# Side-chain swaps in a minibinder against Clos_1471

The target was the UPF0102 protein Clos_1471 from Alkaliphilus oremlandii.

Target sequence: MNKKIGAIGEQLAVHYLKNKGYRILDCNYRTRLGEIDIIAILNDTIVFVEVKTRSSGAFGTPSEAVNYKKQMTIRRVSQQYLLSNRIGEDDWNLRFDVIEVQLIEKKYKINHMENAF

Starting minibinder: QEELTLEERAAEINPYASKEFYIDPDSPAGKTIKRYGLTPEQLKRLDKAIEKRMKEAKDIDTLPSLEEFLKALQ

The predicted pose of the binder on its target:
Amino acid sequence: MNKKIGAIGEQLAVHYLKNKGYRILDCNYRTRLGEIDIIAILNDTIVFVEVKTRSSGAFGTPSEAVNYKKQMTIRRVSQQYLLSNRIGEDDWNLRFDVIEVQLIEKKYKINHMENAF
Amino acid sequence: QEELTLEERAAEINPYASKEFYIDPDSPAGKTIKRYGLTPEQLKRLDKAIEKRMKEAKDIDTLPSLEEFLKALQ
């Protein structure tokens, strides 16, 4: 994937979330175990988001495209995030989302899949 | 008891959660800059272009082409 296309996709996802009332906590949070593209909050929920950007092709089911190993990695990295920021799991709901950004000719399209895994 | 705003709750979790794009390499903006090889100015221009177009659009599907956003990164 072209780096510029990836940057555009992630920033579109960030602005999409902001427009829906989310507050962004972190981007590209990385540990030795892996990384999470976007971490955000809305109400009493912390949301860990995987962003997938496509410049062509039909929309598929993006949650099915996140393989099980990647899902487990994201879950483990999310626990590292909670610990390092001293976030009690009893104080927050946790949610794992996928945002697919498709860049289609003269526009883009976002598919936000809440509770994707 | 007073309820914290979402912005205040975000800041309690991560004080770098502000909207500043390049103040600290560990901020969300700093991490994005490093991941994609951007300059702070490039990210700021991209974010402004997206924000402006999202304000102008009636829905998310009517935003301008990928080419316009790529131009912001030149």
């Amino acid at each position: 994937m072209n780096k510029k296309i990836g940057a555009i996709g992630e920033q579109l996802a960030v602005h999409y979330l902001k427009n829906k009332g989310y507050r962004i906590l972190d981007c590209n949070y990385r540990t030795r175990l892996g990384e999470i593209d976007i971490i955000a909050i809305l109400n009493d929920t912390i949301v860990f988001v995987e962003v997938k950007t496509r410049s062509s092709g039909a929309f598929g089911t993006p949650s099915e495209a996140v393989n099980y190993k990647k899902q487990m990695t994201i879950r483990r990295v999310s626990q590292q995030y909670l610990l390092s920021n001293r976030i009690g799991e009893d104080d927050w709901n946790l949610r794992f989302d996928v945002i697919e950004v498709q860049l289609i000719e003269k526009k883009y399209k976002i598919n936000h899949m809440e509770n994707a895994f | 008891q007073e309820e914290l705003t979402l912005e205040e709750r975000a800041a309690e979790i991560n004080p770098y959660a502000s909207k500043e794009f390049y103040i600290d390499p560990d901020s969300p903006a700093g991490k994005t800059i490093k991941r994609y090889g951007l300059t702070p100015e490039q990210l700021k221009r991209l974010d402004k272009a997206i924000e402006k177009r999202m304000k102008e659009a009636k829905d998310i599907d009517t935003l301008p082409s990928l080419e316009e956003f790529l131009k912001a990164l030149q």

All structures and outcomes described here were computed, and none was measured in an experiment.

Step 1. Leu70→Ile, in the binder's fourth helix, appeared to impair predicted binding severely. Leu70 had rested against the target's Lys4 and Ile8, whereas the variant could not be placed on the target with confidence. Isoleucine is just as hydrophobic, but it branches next to the backbone, which may have suited this helical position poorly. The starting design remained the parent sequence.

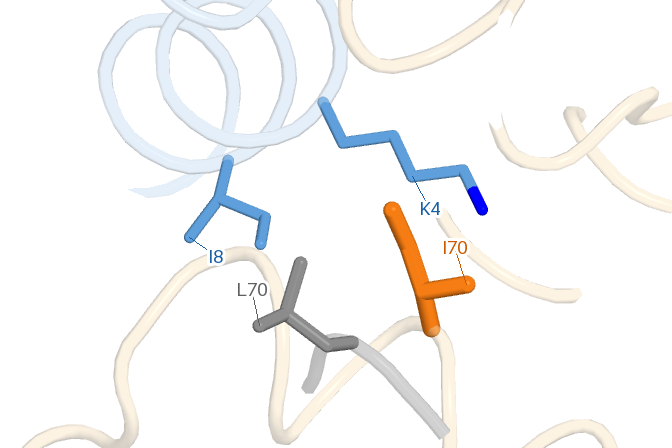
Leu70→Ile overlaid on the earlier pose near the target's Lys4 and Ile8, with the old side chain gray, the new one orange and target residues blue. Each close-up shows one of several predicted models, with close polar atoms joined by dashes; the text follows the consensus of the predictions, so the two can differ.

Step 2. The variant with Pro28→Glu in the second helix and Pro64→Val in a loop looked like a far worse binder than the parent sequence in the prediction. Pro28 had lain against the target's Asp26 and Cys27, and Pro64 had grazed its Lys106 and Lys107. No reliable complex emerged. Losing proline's rigidity, or bringing an acid near Asp26, could have mattered, but the swaps were not tested separately. Both were dropped.

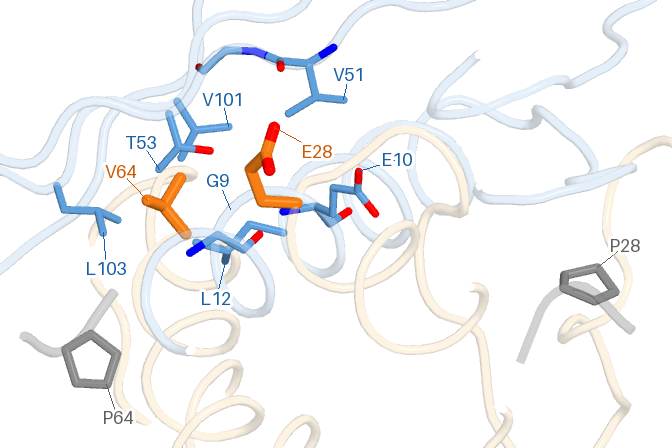
Pro28→Glu and Pro64→Val overlaid on the earlier pose, with target residues including Glu10, Leu12, Lys52 and Leu103.

Step 3. Applied to the parent sequence, the loop swaps Ser18→Gly and Leu66→Ile favored predicted binding. Ser18 had made no lasting contact, while Gly18 formed a backbone-to-backbone hydrogen bond with the target's Ile24. Glycine's flexibility may have let the loop reach that strand. Binder position 66 kept touching the target's Leu103 but traded Ile5 for Lys106. Elsewhere, the binder's Ser65 lost the target's Lys106, and the binder's Leu70 lost its Lys4. Neither swap could be credited alone, and both were carried forward.

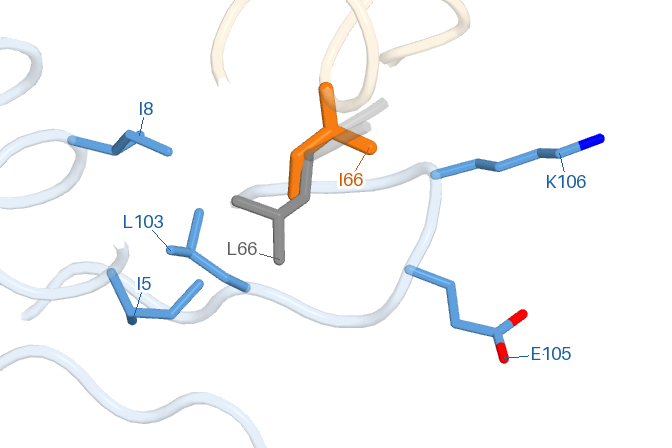
Leu66→Ile with the target's Ile5, Ile8, Leu103, Glu105 and Lys106.

Step 4. Glu7→Ala in the first helix, together with Leu43→Gly in the third, was a large loss for predicted binding. Glu7 had brushed the target's Arg23 and Leu43 had leaned on its Gln11, but neither replacement held a contact. The binder's Thr32 also moved its hydrogen bond from the target's Asn28 to Gln11. Lost charge, lost packing or a helix loosened by glycine could each have contributed. The pair was discarded.

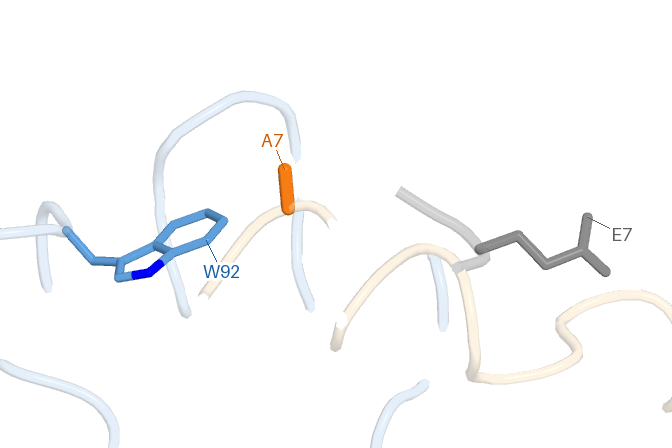
Glu7→Ala with the target's Trp92, the old binder overlaid on the new pose.

Step 5. With Tyr36→Gln in the second helix and Asp47→Leu in the third, the complex was predicted to bind far less tightly than that of the parent sequence. Tyr36 had covered the target's Gly6, Ala7 and Glu10 and hydrogen-bonded to Glu10, while Asp47 had touched and hydrogen-bonded to the target's His15. The variant's position was uncertain. Glutamine lacks a ring to lay over small residues, and leucine's side chain cannot hydrogen-bond, so either swap might have been responsible. Neither was kept.

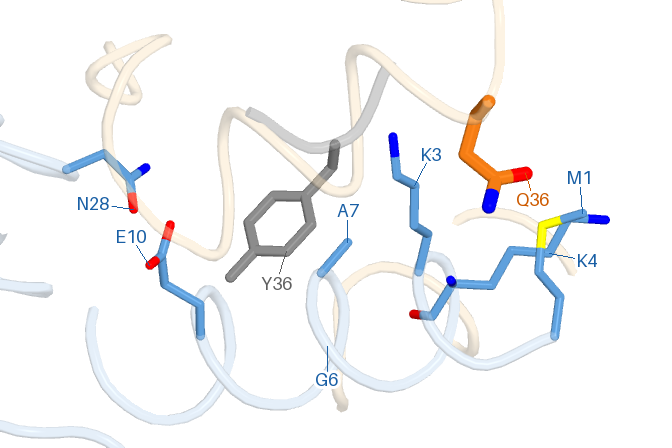
Tyr36→Gln overlaid on the earlier pose, with target residues including Gly6, Ala7 and Glu10.

Step 6. The Asp47→Glu change, made alone, badly hurt predicted binding. The third-helix aspartate's hydrogen bond to the target's His15 gave way to a complex that could not be modelled reliably. Glutamate keeps the charge but is one carbon longer, which suggested that this site needed the right reach as well as the right chemistry. Asp47 stayed.

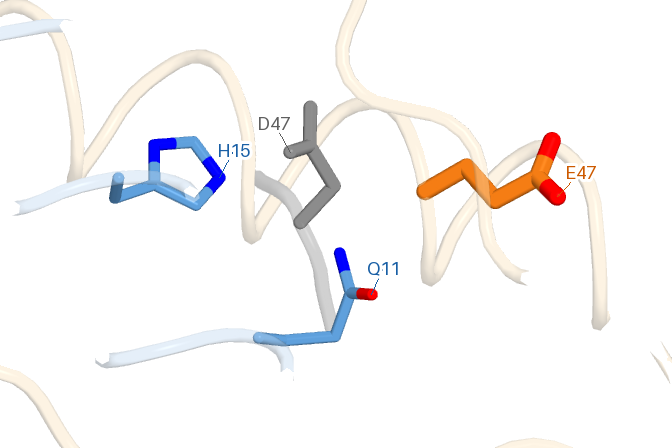
Asp47→Glu overlaid on the earlier pose beside the target's Gln11 and His15.

Step 7. Ile23→Gly, in a binder loop, appeared to improve predicted binding. Neither residue made a persistent contact with the target, so the contacts did not explain the gain. Added freedom in the loop was one possibility. Gly23 joined the parent sequence.

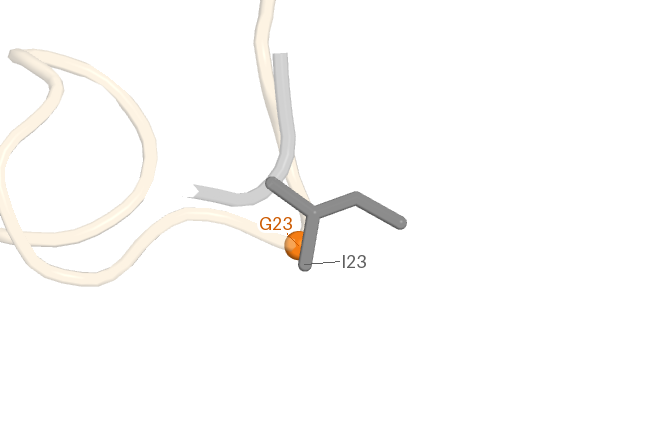
Ile23→Gly, with no target residue close enough to be drawn.

Step 8. The Ala17→Gly variant looked like a much poorer binder than the parent sequence when modelled. Ala17, in a binder loop, had nestled against the target's Leu25, and without it no dependable pose was found. Removing the methyl group probably cost a small hydrophobic contact, and a glycine next to Gly18 may have left the loop too mobile. The swap was rejected.

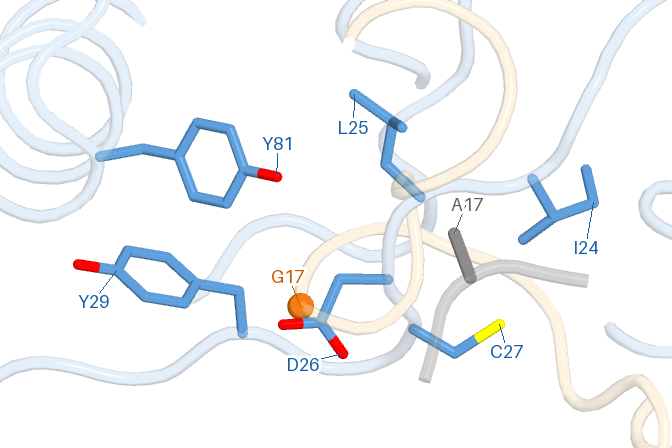
Ala17→Gly overlaid on the earlier pose, with target residues including Ile24, Leu25 and Tyr81.

Step 9. Applied to the parent sequence, Leu6→Ala in the first helix was roughly neutral for predicted binding. Leu6 had pressed against the target's Arg23, Ile41 and Leu42, while alanine only skimmed Arg23 and Ile41. The binder's Ala10 also lost the target's Ile41, and the binder's Arg35 gained a salt bridge to the target's Glu10. Either the leucine's packing contributed little or the new bridge offset its loss. Leu6 was retained.

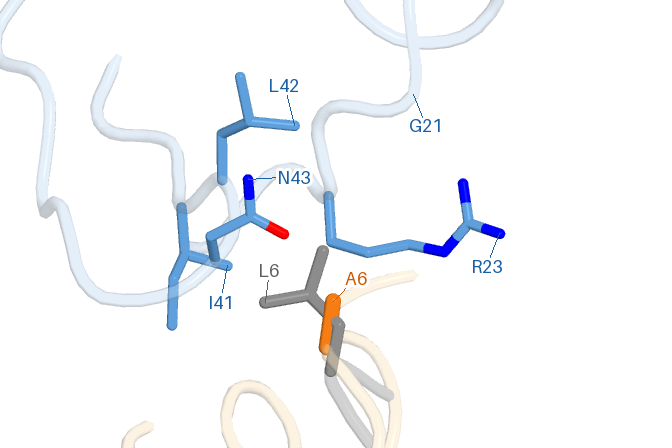
Leu6→Ala with the target's Gly21, Arg23, Ile41, Leu42 and Asn43.

Step 10. Leu73→Glu, near the end of the fourth helix, was a loss for predicted binding. Leu73 had sat against the target's Lys4 and Ile8, with a backbone hydrogen bond to Lys4, but glutamate held on to neither. Contacts also shifted around binder residues 60 to 66. This spot seemed to prefer a nonpolar side chain, even with a target lysine available for charge pairing. The parent sequence was unchanged.

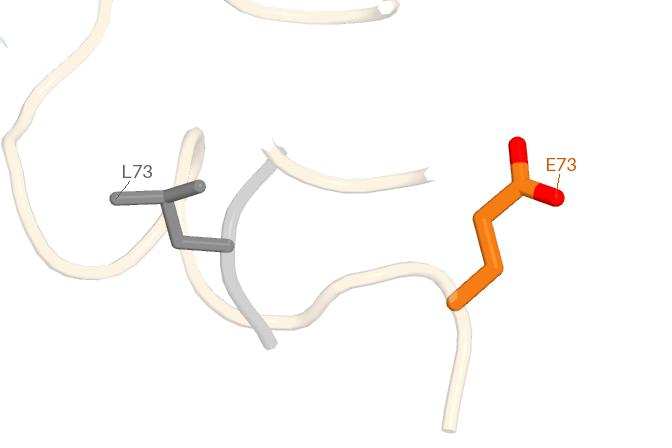
Leu73→Glu, the old binder overlaid on the new pose, with no target residue close enough to be drawn.

Step 11. The complex between the target and the Leu70→Arg variant was predicted to bind about as tightly as that of the parent sequence. The fourth-helix leucine's packing against the target's Ile8 became glancing contact with Ile5 and Ile8, and the binder's Tyr36 picked up the target's Lys3. Leucine was therefore not essential here. Arginine, like leucine, is unbranched next to the backbone, so shape might explain why it fared better than isoleucine had in an earlier parent sequence. It was not adopted.

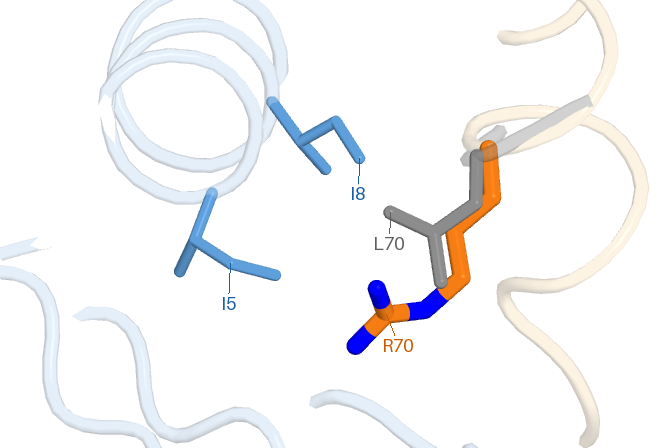
Leu70→Arg beside the target's Ile5 and Ile8.

Step 12. The Asp61→His change, in a binder loop, was essentially neutral for predicted binding. Both residues formed a backbone-to-backbone hydrogen bond with the target's Ile110, a bond that needs no particular side chain. Histidine also leaned against the target's Tyr16, without evident benefit. Asp61 remained.

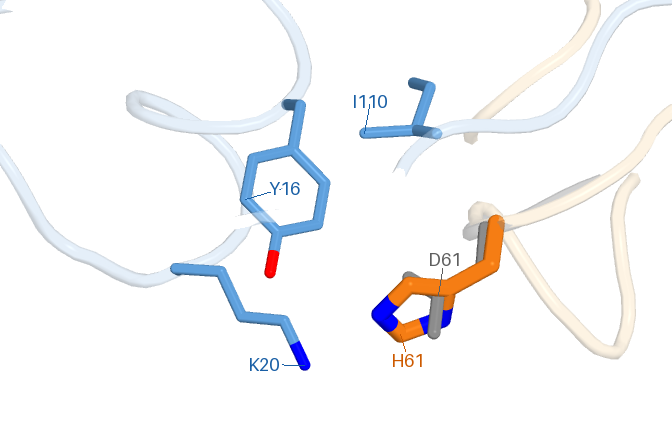
Asp61→His with the target's Tyr16, Lys20 and Ile110.

Step 13. Glu7→Leu appeared to impair predicted binding greatly. Both side chains made only light contact with the target's Arg23, but their first-helix neighbors suffered. The binder's Leu6 lost the target's Arg23 and Leu42, and the binder's Arg9 lost its hydrogen bond to the backbone of the target's Asn43. An acid facing Arg23 may have helped seat this helix, a reading also consistent with the alanine variant in step 4. Glu7 was kept.

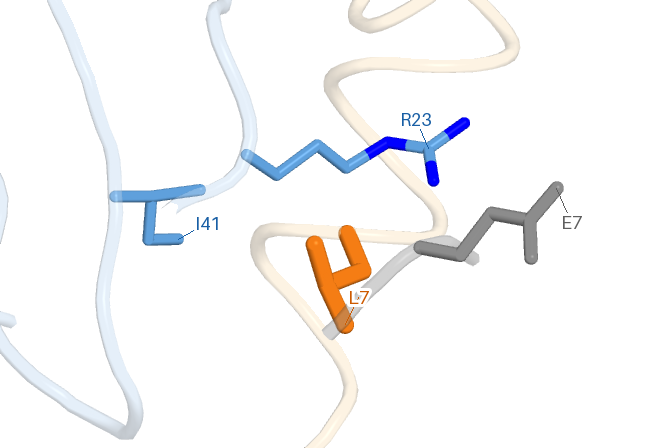
Glu7→Leu near the target's Arg23 and Ile41, the old binder overlaid on the new pose.

Step 14. The Ile60→Glu variant looked like a better binder than the parent sequence in the prediction. Ile60, in the loop after the third helix, had touched the target's Tyr16 and Asn19, whereas Glu60 had no regular partner. The binder's Asp61 and Leu63 lost their backbone bonds to the target's Ile110 and Tyr108, respectively, and its Met54 lost the target's Asn19. Meanwhile, Leu63 settled against the target's Phe59, Lys107 and Lys109. The benefit may have come from this rearrangement of the loop. Glu60 was carried forward.

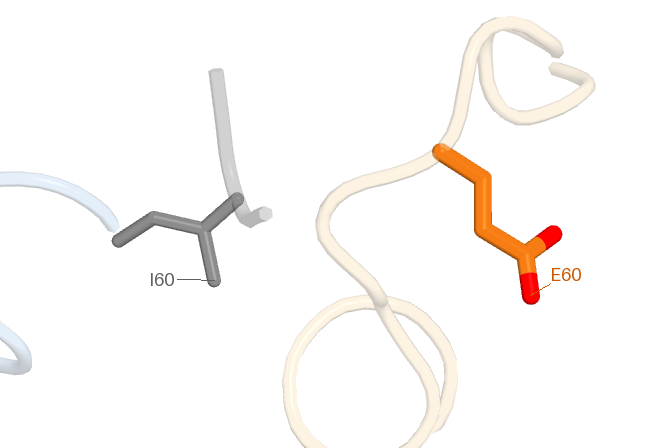
Ile60→Glu, the old binder overlaid on the new pose, with no target residue close enough to be drawn.

Step 15. Applied to the parent sequence, Arg35→Lys in the second helix strongly disfavored predicted binding. Arg35 had lain against the target's Asn28 and formed a salt bridge with its Glu35, but the lysine variant found no convincing placement. Positive charge alone seemed insufficient, perhaps because lysine is shorter and lacks arginine's flat guanidinium group, which can hydrogen-bond in several directions. Arg35 stayed.

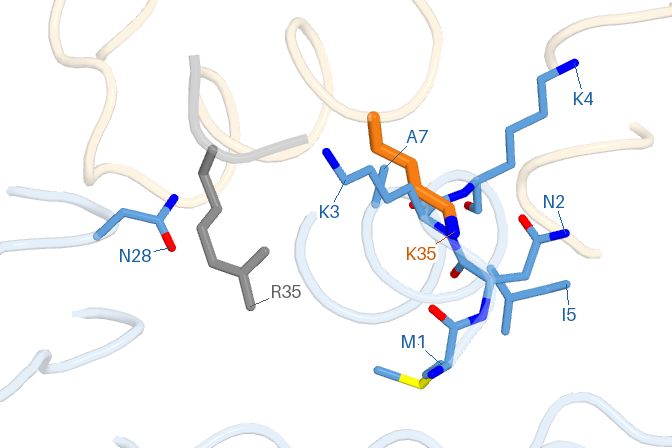
Arg35→Lys overlaid on the earlier pose, with target residues including Lys3, Ala7 and Asn28.

Step 16. Ser65→Pro in a loop, combined with Phe69→Leu in the fourth helix, was a loss for predicted binding. Ser65 had skimmed the target's Lys106, Lys107 and Tyr108, and proline grazed only Lys106. Leu69 kept phenylalanine's contacts with the target's Ile8 and Leu12 but not Tyr108. The binder's Leu63 also left the target's Phe59, Lys107 and Lys109 for Tyr108. Either the missing ring or a stiffer loop could have been the cause, and both swaps were dropped.

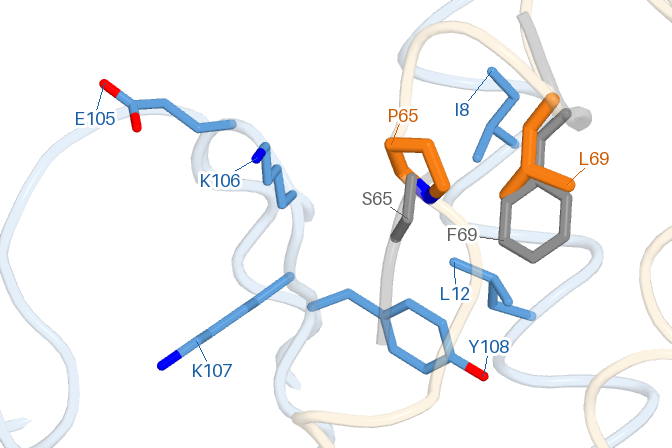
Phe69→Leu and Ser65→Pro with target residues including Ile8, Leu12, Lys106 and Tyr108.

Step 17. The complex between the target and the Ile50→Asn variant was predicted to bind much less tightly than that of the parent sequence. Ile50, in the third helix, had fitted against the target's Gln11, Leu12 and His15, and asparagine retained only His15. The binder's Leu46, Asp47 and Met54 also lost packing against the target's Ile8, His15 and Leu12, respectively. A polar amide probably suited this largely hydrophobic seam poorly. The swap was not kept.

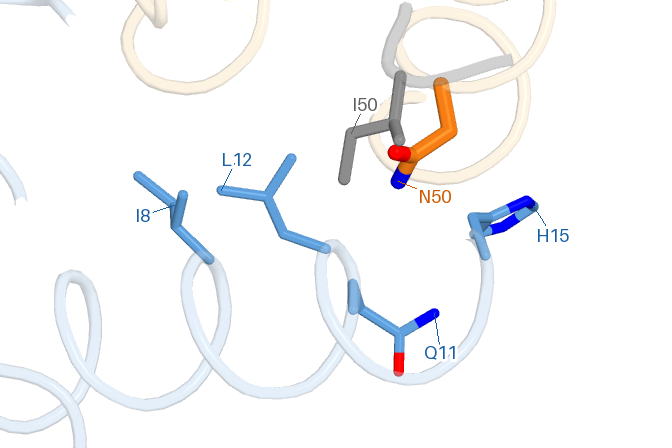
Ile50→Asn with the target's Ile8, Gln11, Leu12 and His15.

The best design overall was the parent sequence from step 14, carrying Ser18→Gly, Ile23→Gly, Ile60→Glu and Leu66→Ile. It was predicted to bind far better than the starting design, and its interface was modelled with confidence.

Final minibinder: QEELTLEERAAEINPYAGKEFYGDPDSPAGKTIKRYGLTPEQLKRLDKAIEKRMKEAKDEDTLPSIEEFLKALQ

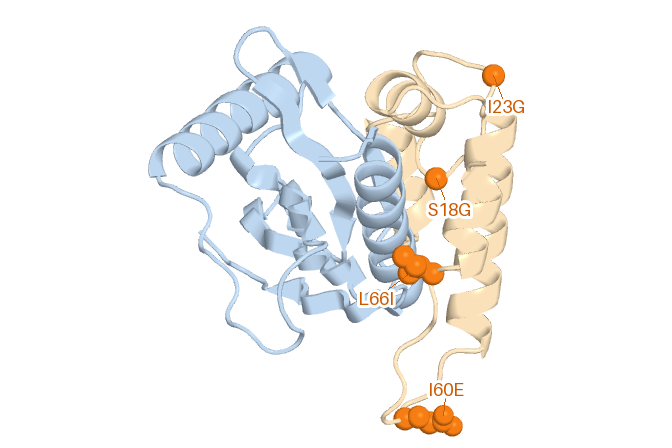
The whole final complex, with the target pale blue, the binder pale orange and side chains that differ from the start shown as orange spheres.

The predictions favored a binder that covered the target's helical face around Ile8, Leu12 and His15 with nonpolar side chains. Single swaps supported the binder's Ile50 and Leu73, while Leu46, Met54 and Phe69 completed that surface in the model. On the target's strands, they favored the binder's small Ala17 against Leu25. The binder's Tyr36 over the target's Gly6, Ala7 and Glu10, and its Gly18 bonded to the target's Ile24, also belonged to the interface, though neither was tested alone.

Among polar contacts, the predictions favored specific binder side chains: Glu7 facing the target's Arg23, Arg35 reaching the target's Glu35, and Asp47 meeting the target's His15. Binder positions 6 and 61 tolerated the swaps tried, and positions 23 and 60 did better with glycine and glutamate, which made no lasting contact themselves. The changes to avoid, by these predictions, were polar residues at binder positions 50 and 73, glycine at 17, isoleucine at 70, loss of the acid at 7, and even charge-preserving swaps at 35 and 47.